Client: The target is a magnesium/cobalt efflux protein from Alphaproteobacteria: MNDTSSSPPPREAGATPHSSSQESPTSPTEARSTSLWQRLKRRFRGGQNGSVREALEEIIEERAEPAAPIGDDERALLSNILNLRGLTVEDVMVPRVDIVAVEADTPLKDIVRLIGEQGHSRLPVYRGTLDDVIGMAHIKDLFLWGGQDEDFKLSEHLRRILFVAPSMEVLELLLEMRARRSHMALVVDEYGGVDGLVTIEDLVEEIIGEIEDEHDRSSEPVLKENPDGSYTADARVEIEALEEKVGAFATDEEREYIDTLGGLVFALAGRVPIRSELVAHPSGFEFEILQADPRRVHRLRVRRRSAADKADQDKTAE

The starting design is a 65-residue minibinder: MLILRVDGKEYPVPYDGDPDDDEDILEDEYEALIVLIFVLQEKPSPEALRLFLKLRREVKEVERQ

Predicted complex (target, then binder):
């Protein structure tokens, strides 16, 4: 009963089991082995690209604060989590008309453009009609393609997608997503027609929705004007929020692809700058790093460069 | 495999993705969120709620970058 899927098990390539690299099915024991943990430890000791993952593992292994009273936001989150017990996938799905998907024969350039316009990292892939979904494309698999564009075939770069009934309970879907290691499901009727789509991201947002908005507002990053006219800012301050105080300065591309001052300074410097470093923006603003660690900037000061400094910086176009 | 510890009880989280693959990292992070959902179904816990919220914020920062 461990593979509790009501649909047929996924087609393992029974006709050609030998795909070269043997042992292709990893046992659950190996998947949960300490070898992954040891690889993470080696990775973090030697690399900078482990900073985000190290921060997440720090949070996961952290003991919760003892005995503090829970607030109204946390009570609402708990209520939402407990109320999942009555919901079905039909209650939470993205309806068919709102599904963003891609045709299997779509050239790579058009897929990349669609992703840039829509911002989705996962897309269902269909052949002919949306009622014939053949799998899921993940943008990161597309970025790994190193061949020529005309040789690209989307159907060769698909991941498995779940198919579920509208009446399936949300908690059951979460178990199925864990068991099958797939975080996207199509909702299909008894005739095979697609009614909707559910992702793990959508399920988490349904739980957190209102609470995330209030929590984000109550924990909004500080932006404070100093007596000398400069600003002290948390790196999480949005570019738009700073522009409301000092006037527009960012380019349209920066506003479109970069949300925060921390992201902006990272893009300008090409790395995480260190404490006390000055990062110049072409608009004439300068960012002093007040607090940072190797993974990210935490606080910074914003000021306009003096006329002398600006003249020197004009030469740096080289 | 990671172990979540909440209120003195341990909850294993499957954690078998390639640490050099950002997609696997995000999938493992969502697995931890799912485990916390089931922990909270079993027993309400302020510690688990706060851990869930912290993890969710970090996941969103990764997705934005």
């Amino acid at each position: 009963m461990n593979d509790t899927s009501s649909s047929p098990p996924p087609r393992e390539a029974g006709a050609t089991p030998h795909s070269s690299s043997q042992e292709s099915p990893t046992s659950p024991t190996e998947a949960r082995s300490t070898s992954l943990w040891q690889r993470l430890k080696r990775r973090f000791r030697g690399g900078q690209n482990g900073s985000v993952r190290e921060a997440l593992e720090e949070i996961i292994e952290e003991r919760a604060e003892p005995a503090a009273p829970i607030g109204d936001d946390e009570r609402a989150l708990l209520s939402n989590i407990l109320n999942l017990r009555g919901l079905t996938v039909e209650d939470v799905m993205v309806p068919r008309v709102d599904i963003v998907a891609v045709e299997a024969d779509t050239p790579l350039k058009d897929i990349v453009r669609l992703i840039g316009e829509q911002g989705h990292s996962r897309l269902p892939v269909y052949r002919g009609t949306l009622d014939d979904v053949i799998g899921m494309a993940h943008i990161k698999d597309l970025f790994l393609w190193g061949g020529q564009d005309e040789d690209f075939k989307l159907s060769e770069h698909l991941r498995r997608i779940l198919f579920v009934a509208p009446s399936m309970e949300v908690l059951e879907l979460l178990l199925e997503m864990r068991a099958r290691r797939s975080h996207m499901a199509l909702v299909v009727d008894e005739y095979g027609g697609v009614d909707g789509l559910v992702t793990i991201e959508d399920l988490v947002e349904e739980i957190i929705g209102e609470i995330e908005d209030e929590h984000d507002r109550s924990s909004e990053p500080v932006l404070k004007e100093n007596p000398d006219g400069s600003y002290t800012a948390d790196a999480r301050v949005e570019i738009e929020a700073l522009e409301e105080k000092v006037g527009a300065f960012a380019t349209d591309e920066e506003r479109e692809y970069i949300d925060t001052l921390g992201g902006l300074v990272f893009a300008l410097a090409g790395r995480v700058p260190i404490r006390s470093e000055l990062v110049a923006h072409p608009s004439g603003f300068e960012f002093e790093i007040l607090q940072a660690d190797p993974r990210r900037v935490h606080r910074l000061r914003v000021r306009r460069r003096s006329a002398a400094d600006k003249a020197d910086q004009d030469k740096t176009a080289e | 495999m990671l172990i979540l510890r909440v209120d003195g009880k341990e909850y294993p989280v499957p954690y078998d993705g390639d640490p050099d693959d950002d997609e696997d990292i995000l999938e493992d992070e969502y697995e931890a969120l799912i485990v916390l959902i089931f922990v909270l179904q079993e027993k309400p816990s302020p510690e688990a709620l706060r851990l869930f919220l912290k993890l969710r914020r970090e996941v969103k920062e990764v997705e934005r970058q």

How does it sit?

Consultant: Mainly through two helices. On the first, Tyr30, Ile34, Ile37 and Phe38 cover a hydrophobic surface including target Leu171, Leu174, Ile200 and Val204. On the second, Leu49, Phe52 and Leu53 meet target Leu77, while Arg50 and Arg56 pair with target glutamates. All structures and outcomes here come from computation, not laboratory measurement.

Client: What does the mutation L55K do?

Consultant: Binder Leu55, in the second helix, has no consistent target contact. The candidate is a far poorer predicted binder, with no reliable placement. Lysine may put a charge where the fold or nearby interface needs a nonpolar group.

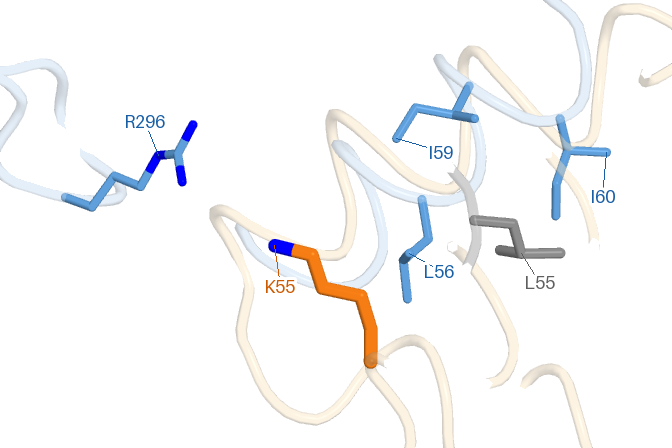
L55K laid onto the earlier pose, with the old side chain gray, the new one orange, and target Leu56, Ile59 and Ile60 blue. Here and below, any dashes link polar atoms that lie close in one sampled model; the discussion ignores those that don't recur across predictions.

Client: And E29L?

Consultant: Binder Glu29, in the first helix, has no regular target partner. Leucine is predicted to be helpful, so this becomes the working design. It finds no partner either, but the pose shifts and binder Phe52 reaches target Ile207. The benefit may be indirect, from removing a charge near hydrophobic surface.

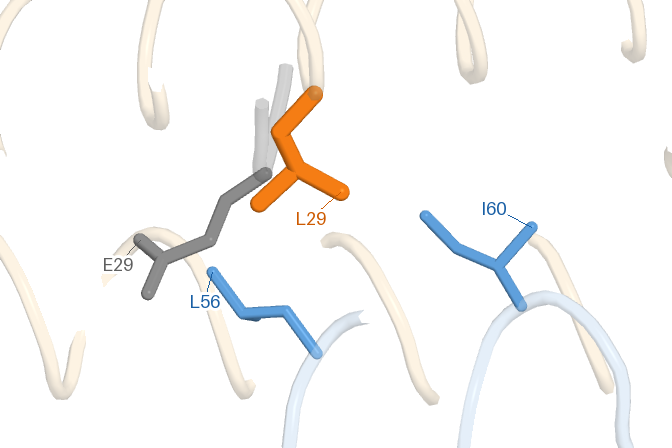
E29L with target Leu56 and Ile60.

Client: What about F38I?

Consultant: Binder Phe38 rests against target Leu171, Leu174 and Leu175. This candidate is expected to be a weaker binder. Isoleucine keeps only Leu175, suggesting that it takes a broad ring to span the patch.

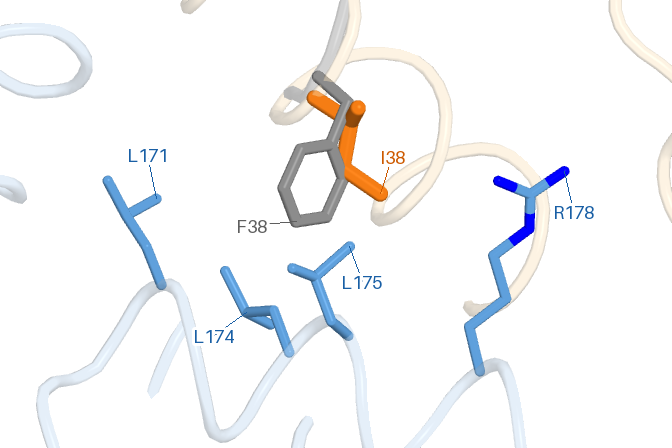
F38I with target Leu171, Leu174, Leu175 and Arg178.

Client: P14E, Q41G and R56V together?

Consultant: Binder Pro14, in a loop, touches target Arg181. Gln41, in the first helix, hydrogen-bonds to target Arg85 and the Ile81 backbone. Binder Arg56 forms a salt bridge with target Glu205. The combination is predicted to be very harmful, leaving no dependable pose. Glycine and valine cannot make those side-chain bonds, though no single mutation can be blamed.

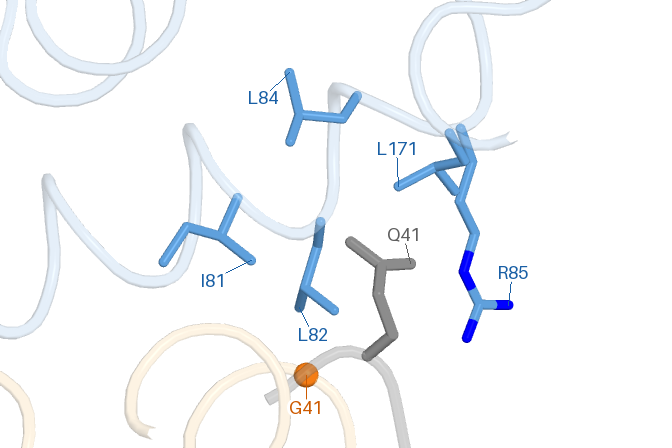
Q41G laid onto the earlier pose, with target Ile81, Arg85 and Leu171.

Client: How does E23L fare?

Consultant: Binder Glu23, early in the first helix, lies against target His138. The change is predicted to be harmless, but is not kept. Leucine touches target His138 and Lys140, while binder Asp21 and Asp24 lose their salt bridges to that lysine. Gains and losses may cancel.

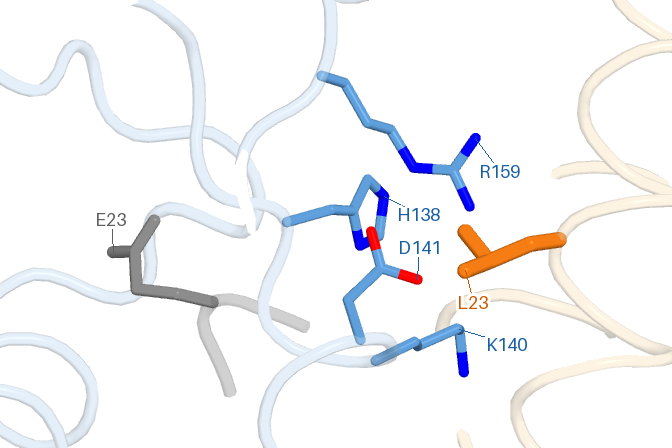
E23L with target His138 and Lys140, the old binder laid onto the new pose.

Client: And E58M?

Consultant: Binder Glu58, in the second helix, makes no lasting target contact. Predicted binding is about the same, so the working design stands. Methionine reaches target Val52 and Ala55, but that nonpolar contact apparently adds little.

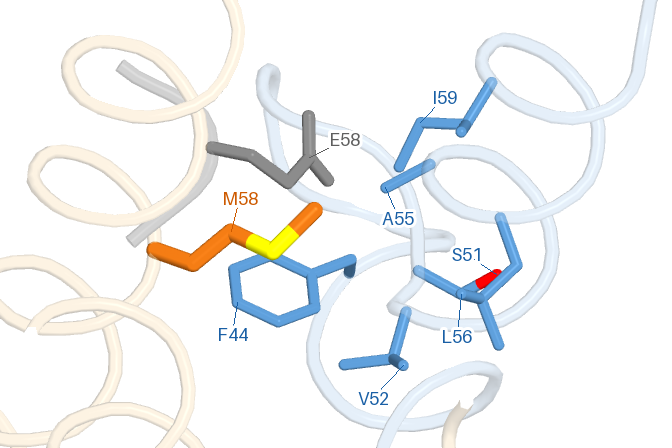
E58M with target Val52 and Ala55.

Client: What of P19S, D24G and L40I?

Consultant: Binder Pro19, in a loop, has no regular partner. In the first helix, Asp24 pairs with target Lys140 and Leu40 touches target Ile81. The set is predicted to be neutral and is left behind. Ser19 hydrogen-bonds to that lysine, perhaps offsetting the lost salt bridge, and Ile40 preserves the hydrophobic contact.

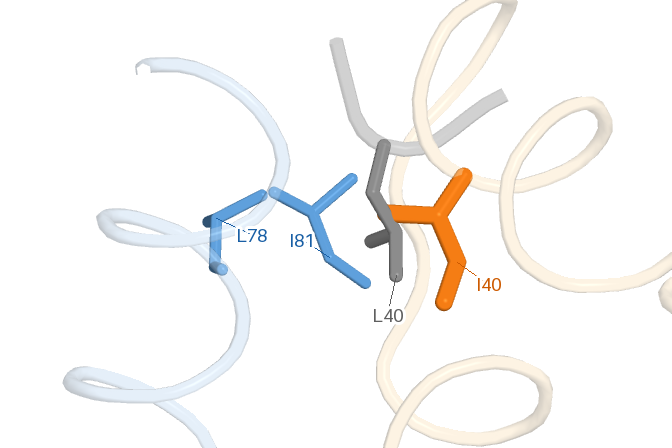
L40I with target Leu78 and Ile81.

Client: Y15F, D16E and Q41H?

Consultant: In the binder's loop, Tyr15 has no settled contact and Asp16 pairs with target Arg181; binder Gln41 bonds to target Ile81 and Arg85. The result is a poorer predicted binder. Phe15 stays unengaged, Glu16 only grazes the target, and His41 keeps nonpolar contact without the hydrogen bonds. Those lost polar links are a plausible cause, but their effects cannot be separated.

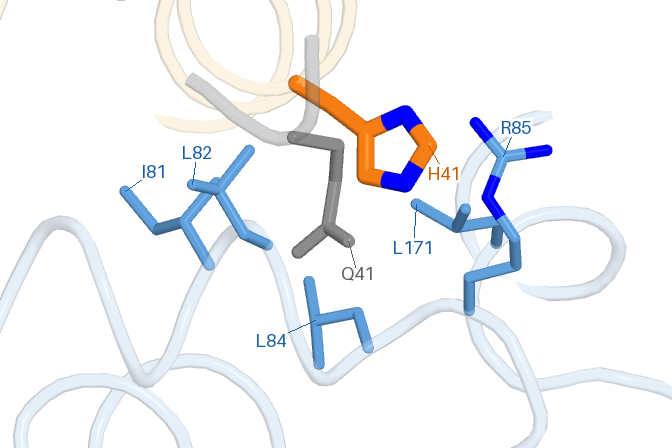
Q41H with target Ile81, Arg85 and Leu171.

Client: What happens with L55I?

Consultant: Binder Leu55 still lacks a consistent partner. Isoleucine is predicted to be harmless, and the working design stays as it is. It gains no contact, but the contrast with lysine suggests that this position needs hydrophobicity more than an exact shape.

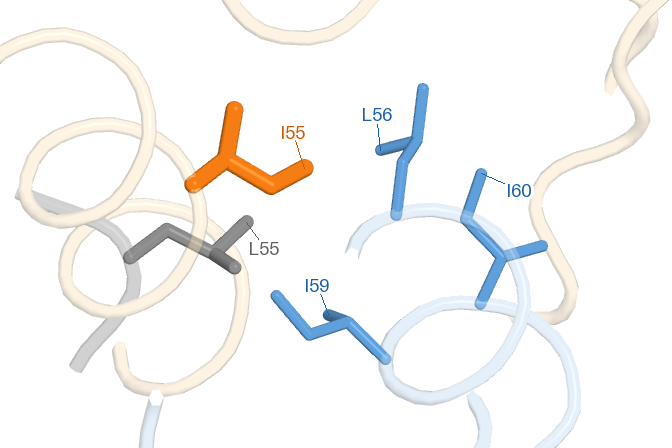
L55I with target Leu56, Ile59 and Ile60.

Client: And L4R, Y30F and L49Y?

Consultant: Binder Leu4, in the first strand, has no regular contact. Tyr30 covers target Ile200, Glu201 and Val204, and binder Leu49 fits against target Glu74, Leu77 and Leu78. This candidate is expected to be a much weaker binder and cannot be placed reliably. A charge in the strand, a lost hydroxyl or crowding at position 49 could each contribute.

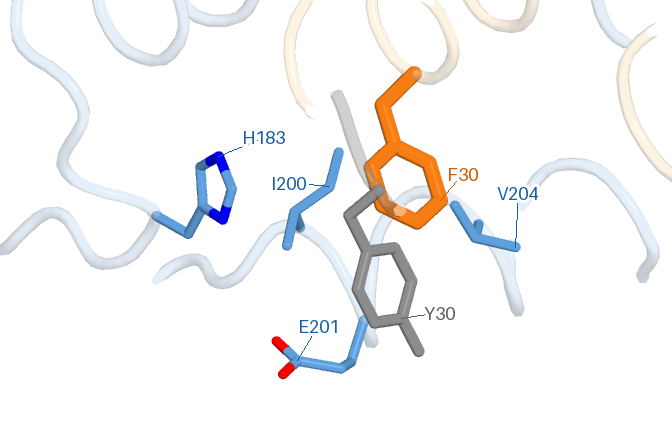
Y30F laid onto the earlier pose, with target Ile200, Glu201 and Val204.

Client: How about D21Y?

Consultant: Binder Asp21, in the loop, forms a salt bridge with target Lys140. Tyrosine is predicted to be harmful. It holds no target contact, and the binder sits differently. E23L loses the same bridge without penalty, so an altered loop shape may matter too.

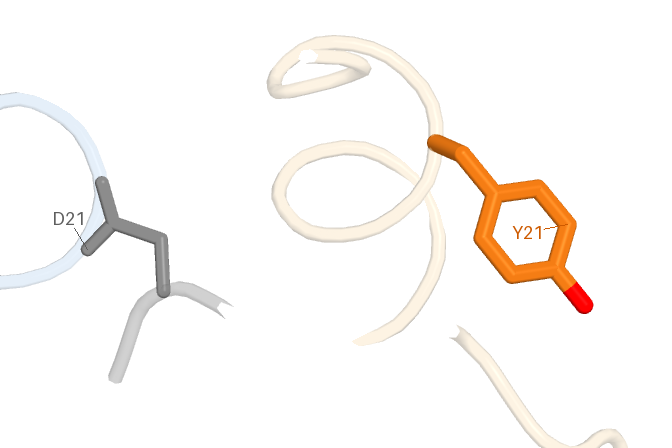
D21Y, the old binder laid onto the new pose, with no target residue close enough to draw.

Client: R5E?

Consultant: Binder Arg5, in the first strand, has no steady partner in the working design. Reversing its charge leaves predicted binding essentially unchanged, and arginine stays. Glutamate is likewise unpaired, so charge here seems unimportant in this setting.

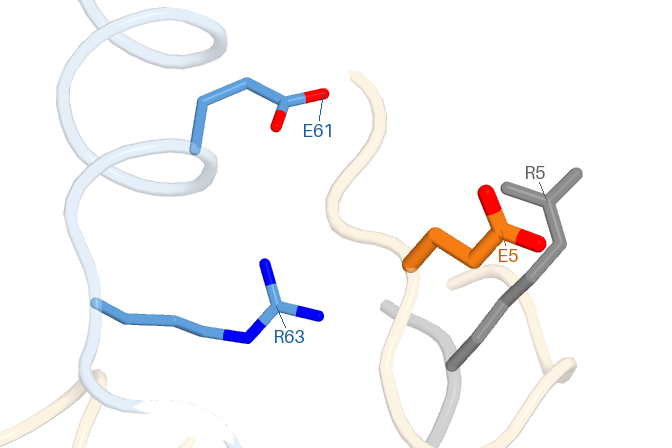
R5E with target Glu61 and Arg63.

Client: What does D18W do?

Consultant: Binder Asp18 is a loop residue without a lasting target contact. The candidate is a poorer predicted binder. It adopts a different pose, with tryptophan also unengaged; the contacts do not explain the loss.

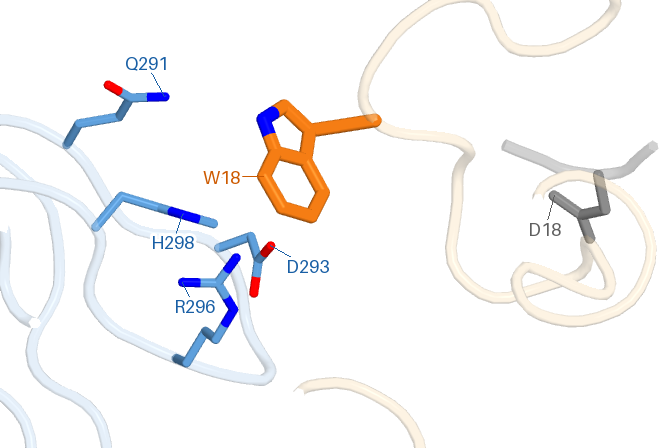
D18W with target Gln291, Asp293, Arg296 and His298, the old binder laid onto the new pose.

Client: G17L, D20L and E31Y?

Consultant: In the binder's loop, Gly17 has no partner and Asp20 brushes target Gln48. Glu31, in the first helix, pairs with target Arg181 and hydrogen-bonds to target His183. Together they are predicted to be harmful. Leu20 gains target Trp37, Phe44 and Val52, but Tyr31 loses both polar bonds and binder Asp16 loses its salt bridge. The new hydrophobic contact may not repay those losses.

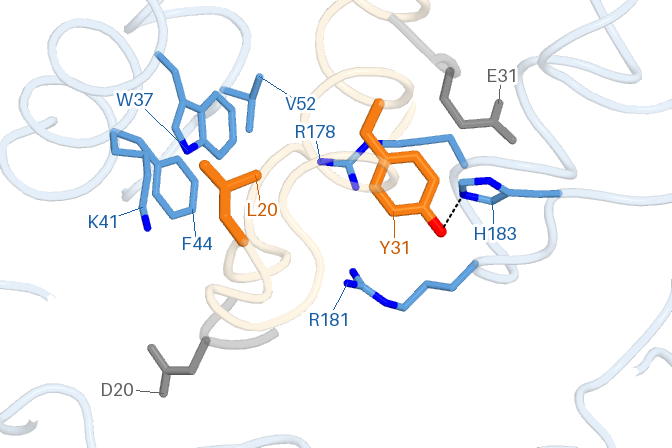
E31Y and D20L with target Trp37, Phe44, Arg181 and His183, the old binder laid onto the new pose.

Client: And G17E?

Consultant: Binder Gly17, again, has no partner. Predicted binding hardly changes, and the mutation is not kept. Glutamate stays unpaired. Binder Glu27 gains a salt bridge to target Arg159 while binder Asp16 and Asp21 lose theirs, suggesting that these outer pairings are exchangeable.

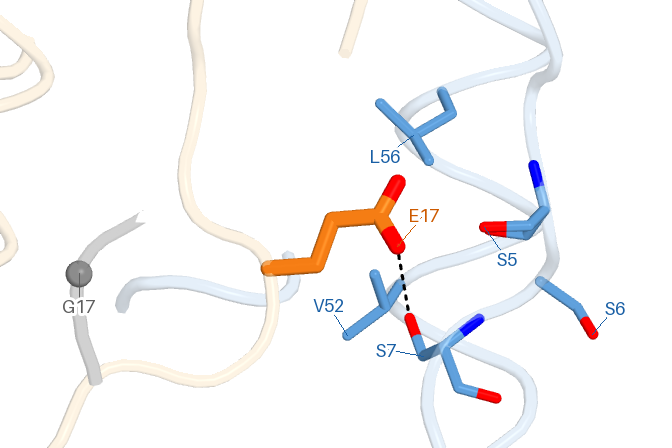
G17E with target Ser5, Ser6, Ser7, Val52 and Leu56, the old binder laid onto the new pose.

Client: What about D22P, L55I and R56Y?

Consultant: Binder Asp22, at the start of the first helix, and Leu55 lack regular contacts. Binder Arg56 pairs with target Glu205 and touches target Ile208 and Glu212. This is a better predicted binder and becomes the working design. Pro22 meets target Trp37, and Ile55 skims target Ile60. Tyr56 lies against target Val204 and Ile208 while hydrogen-bonding to Glu205. A ring with a hydroxyl plausibly suits that mixed surface, and proline often suits a helix start. L55I alone is neutral, but neither other mutation is isolated.

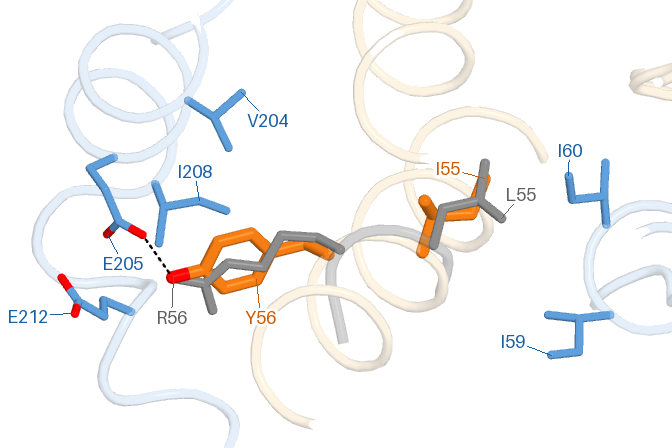
R56Y and L55I with target Ile60, Val204, Glu205 and Ile208.

Client: And D28M?

Consultant: Binder Asp28, in the first helix, has no consistent target contact. The candidate is expected to be a stronger binder and is carried forward. Methionine settles against target Leu56, probably covering nonpolar surface that a short, charged aspartate suits poorly.

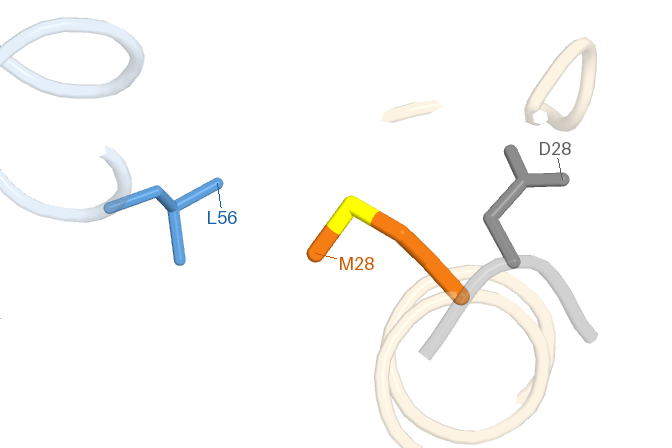
D28M with target Leu56.

Client: Which design is best overall?

Consultant: The one carrying D22P, D28M, E29L, L55I and R56Y, a far better predicted binder than the start, with a confidently modelled interface: MLILRVDGKEYPVPYDGDPDDPEDILEMLYEALIVLIFVLQEKPSPEALRLFLKIYREVKEVERQ

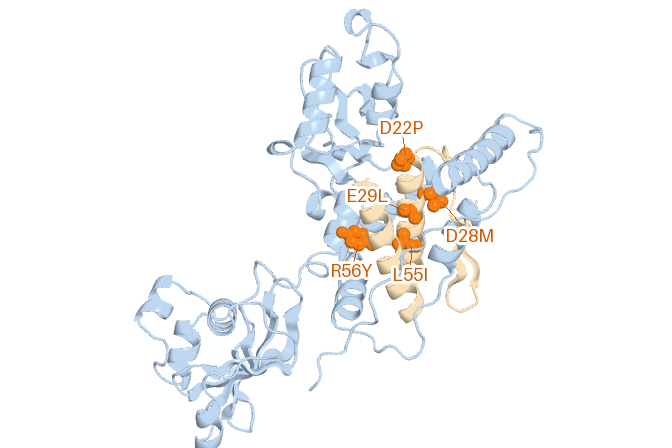
The final complex, target pale blue and binder pale orange, with side chains that differ from the start as orange spheres.

Client: So what does this target want from a binder?

Consultant: The predictions favor a broad hydrophobic face across two helices. Binder Tyr30, Ile34, Ile37 and Phe38 cover the surface around target Leu174 and Ile200, with a ring preferred over isoleucine at 38. Binder Leu49, Phe52 and Leu53 gather around target Leu77. Nonpolar side chains are favored at binder positions 28, 29 and 55, and tyrosine fits at 56, though its support comes from a combined change.

Around that face, the predictions favor keeping binder Gln41 bonded to target Ile81 and Arg85, and binder Glu31 to target His183, again on evidence from grouped mutations. Individual outer salt bridges look more negotiable. They disfavor lysine at binder position 55 and bulky aromatics at loop positions 18 and 21, and suggest caution in trading well-placed hydrogen bonds for extra hydrophobic contact.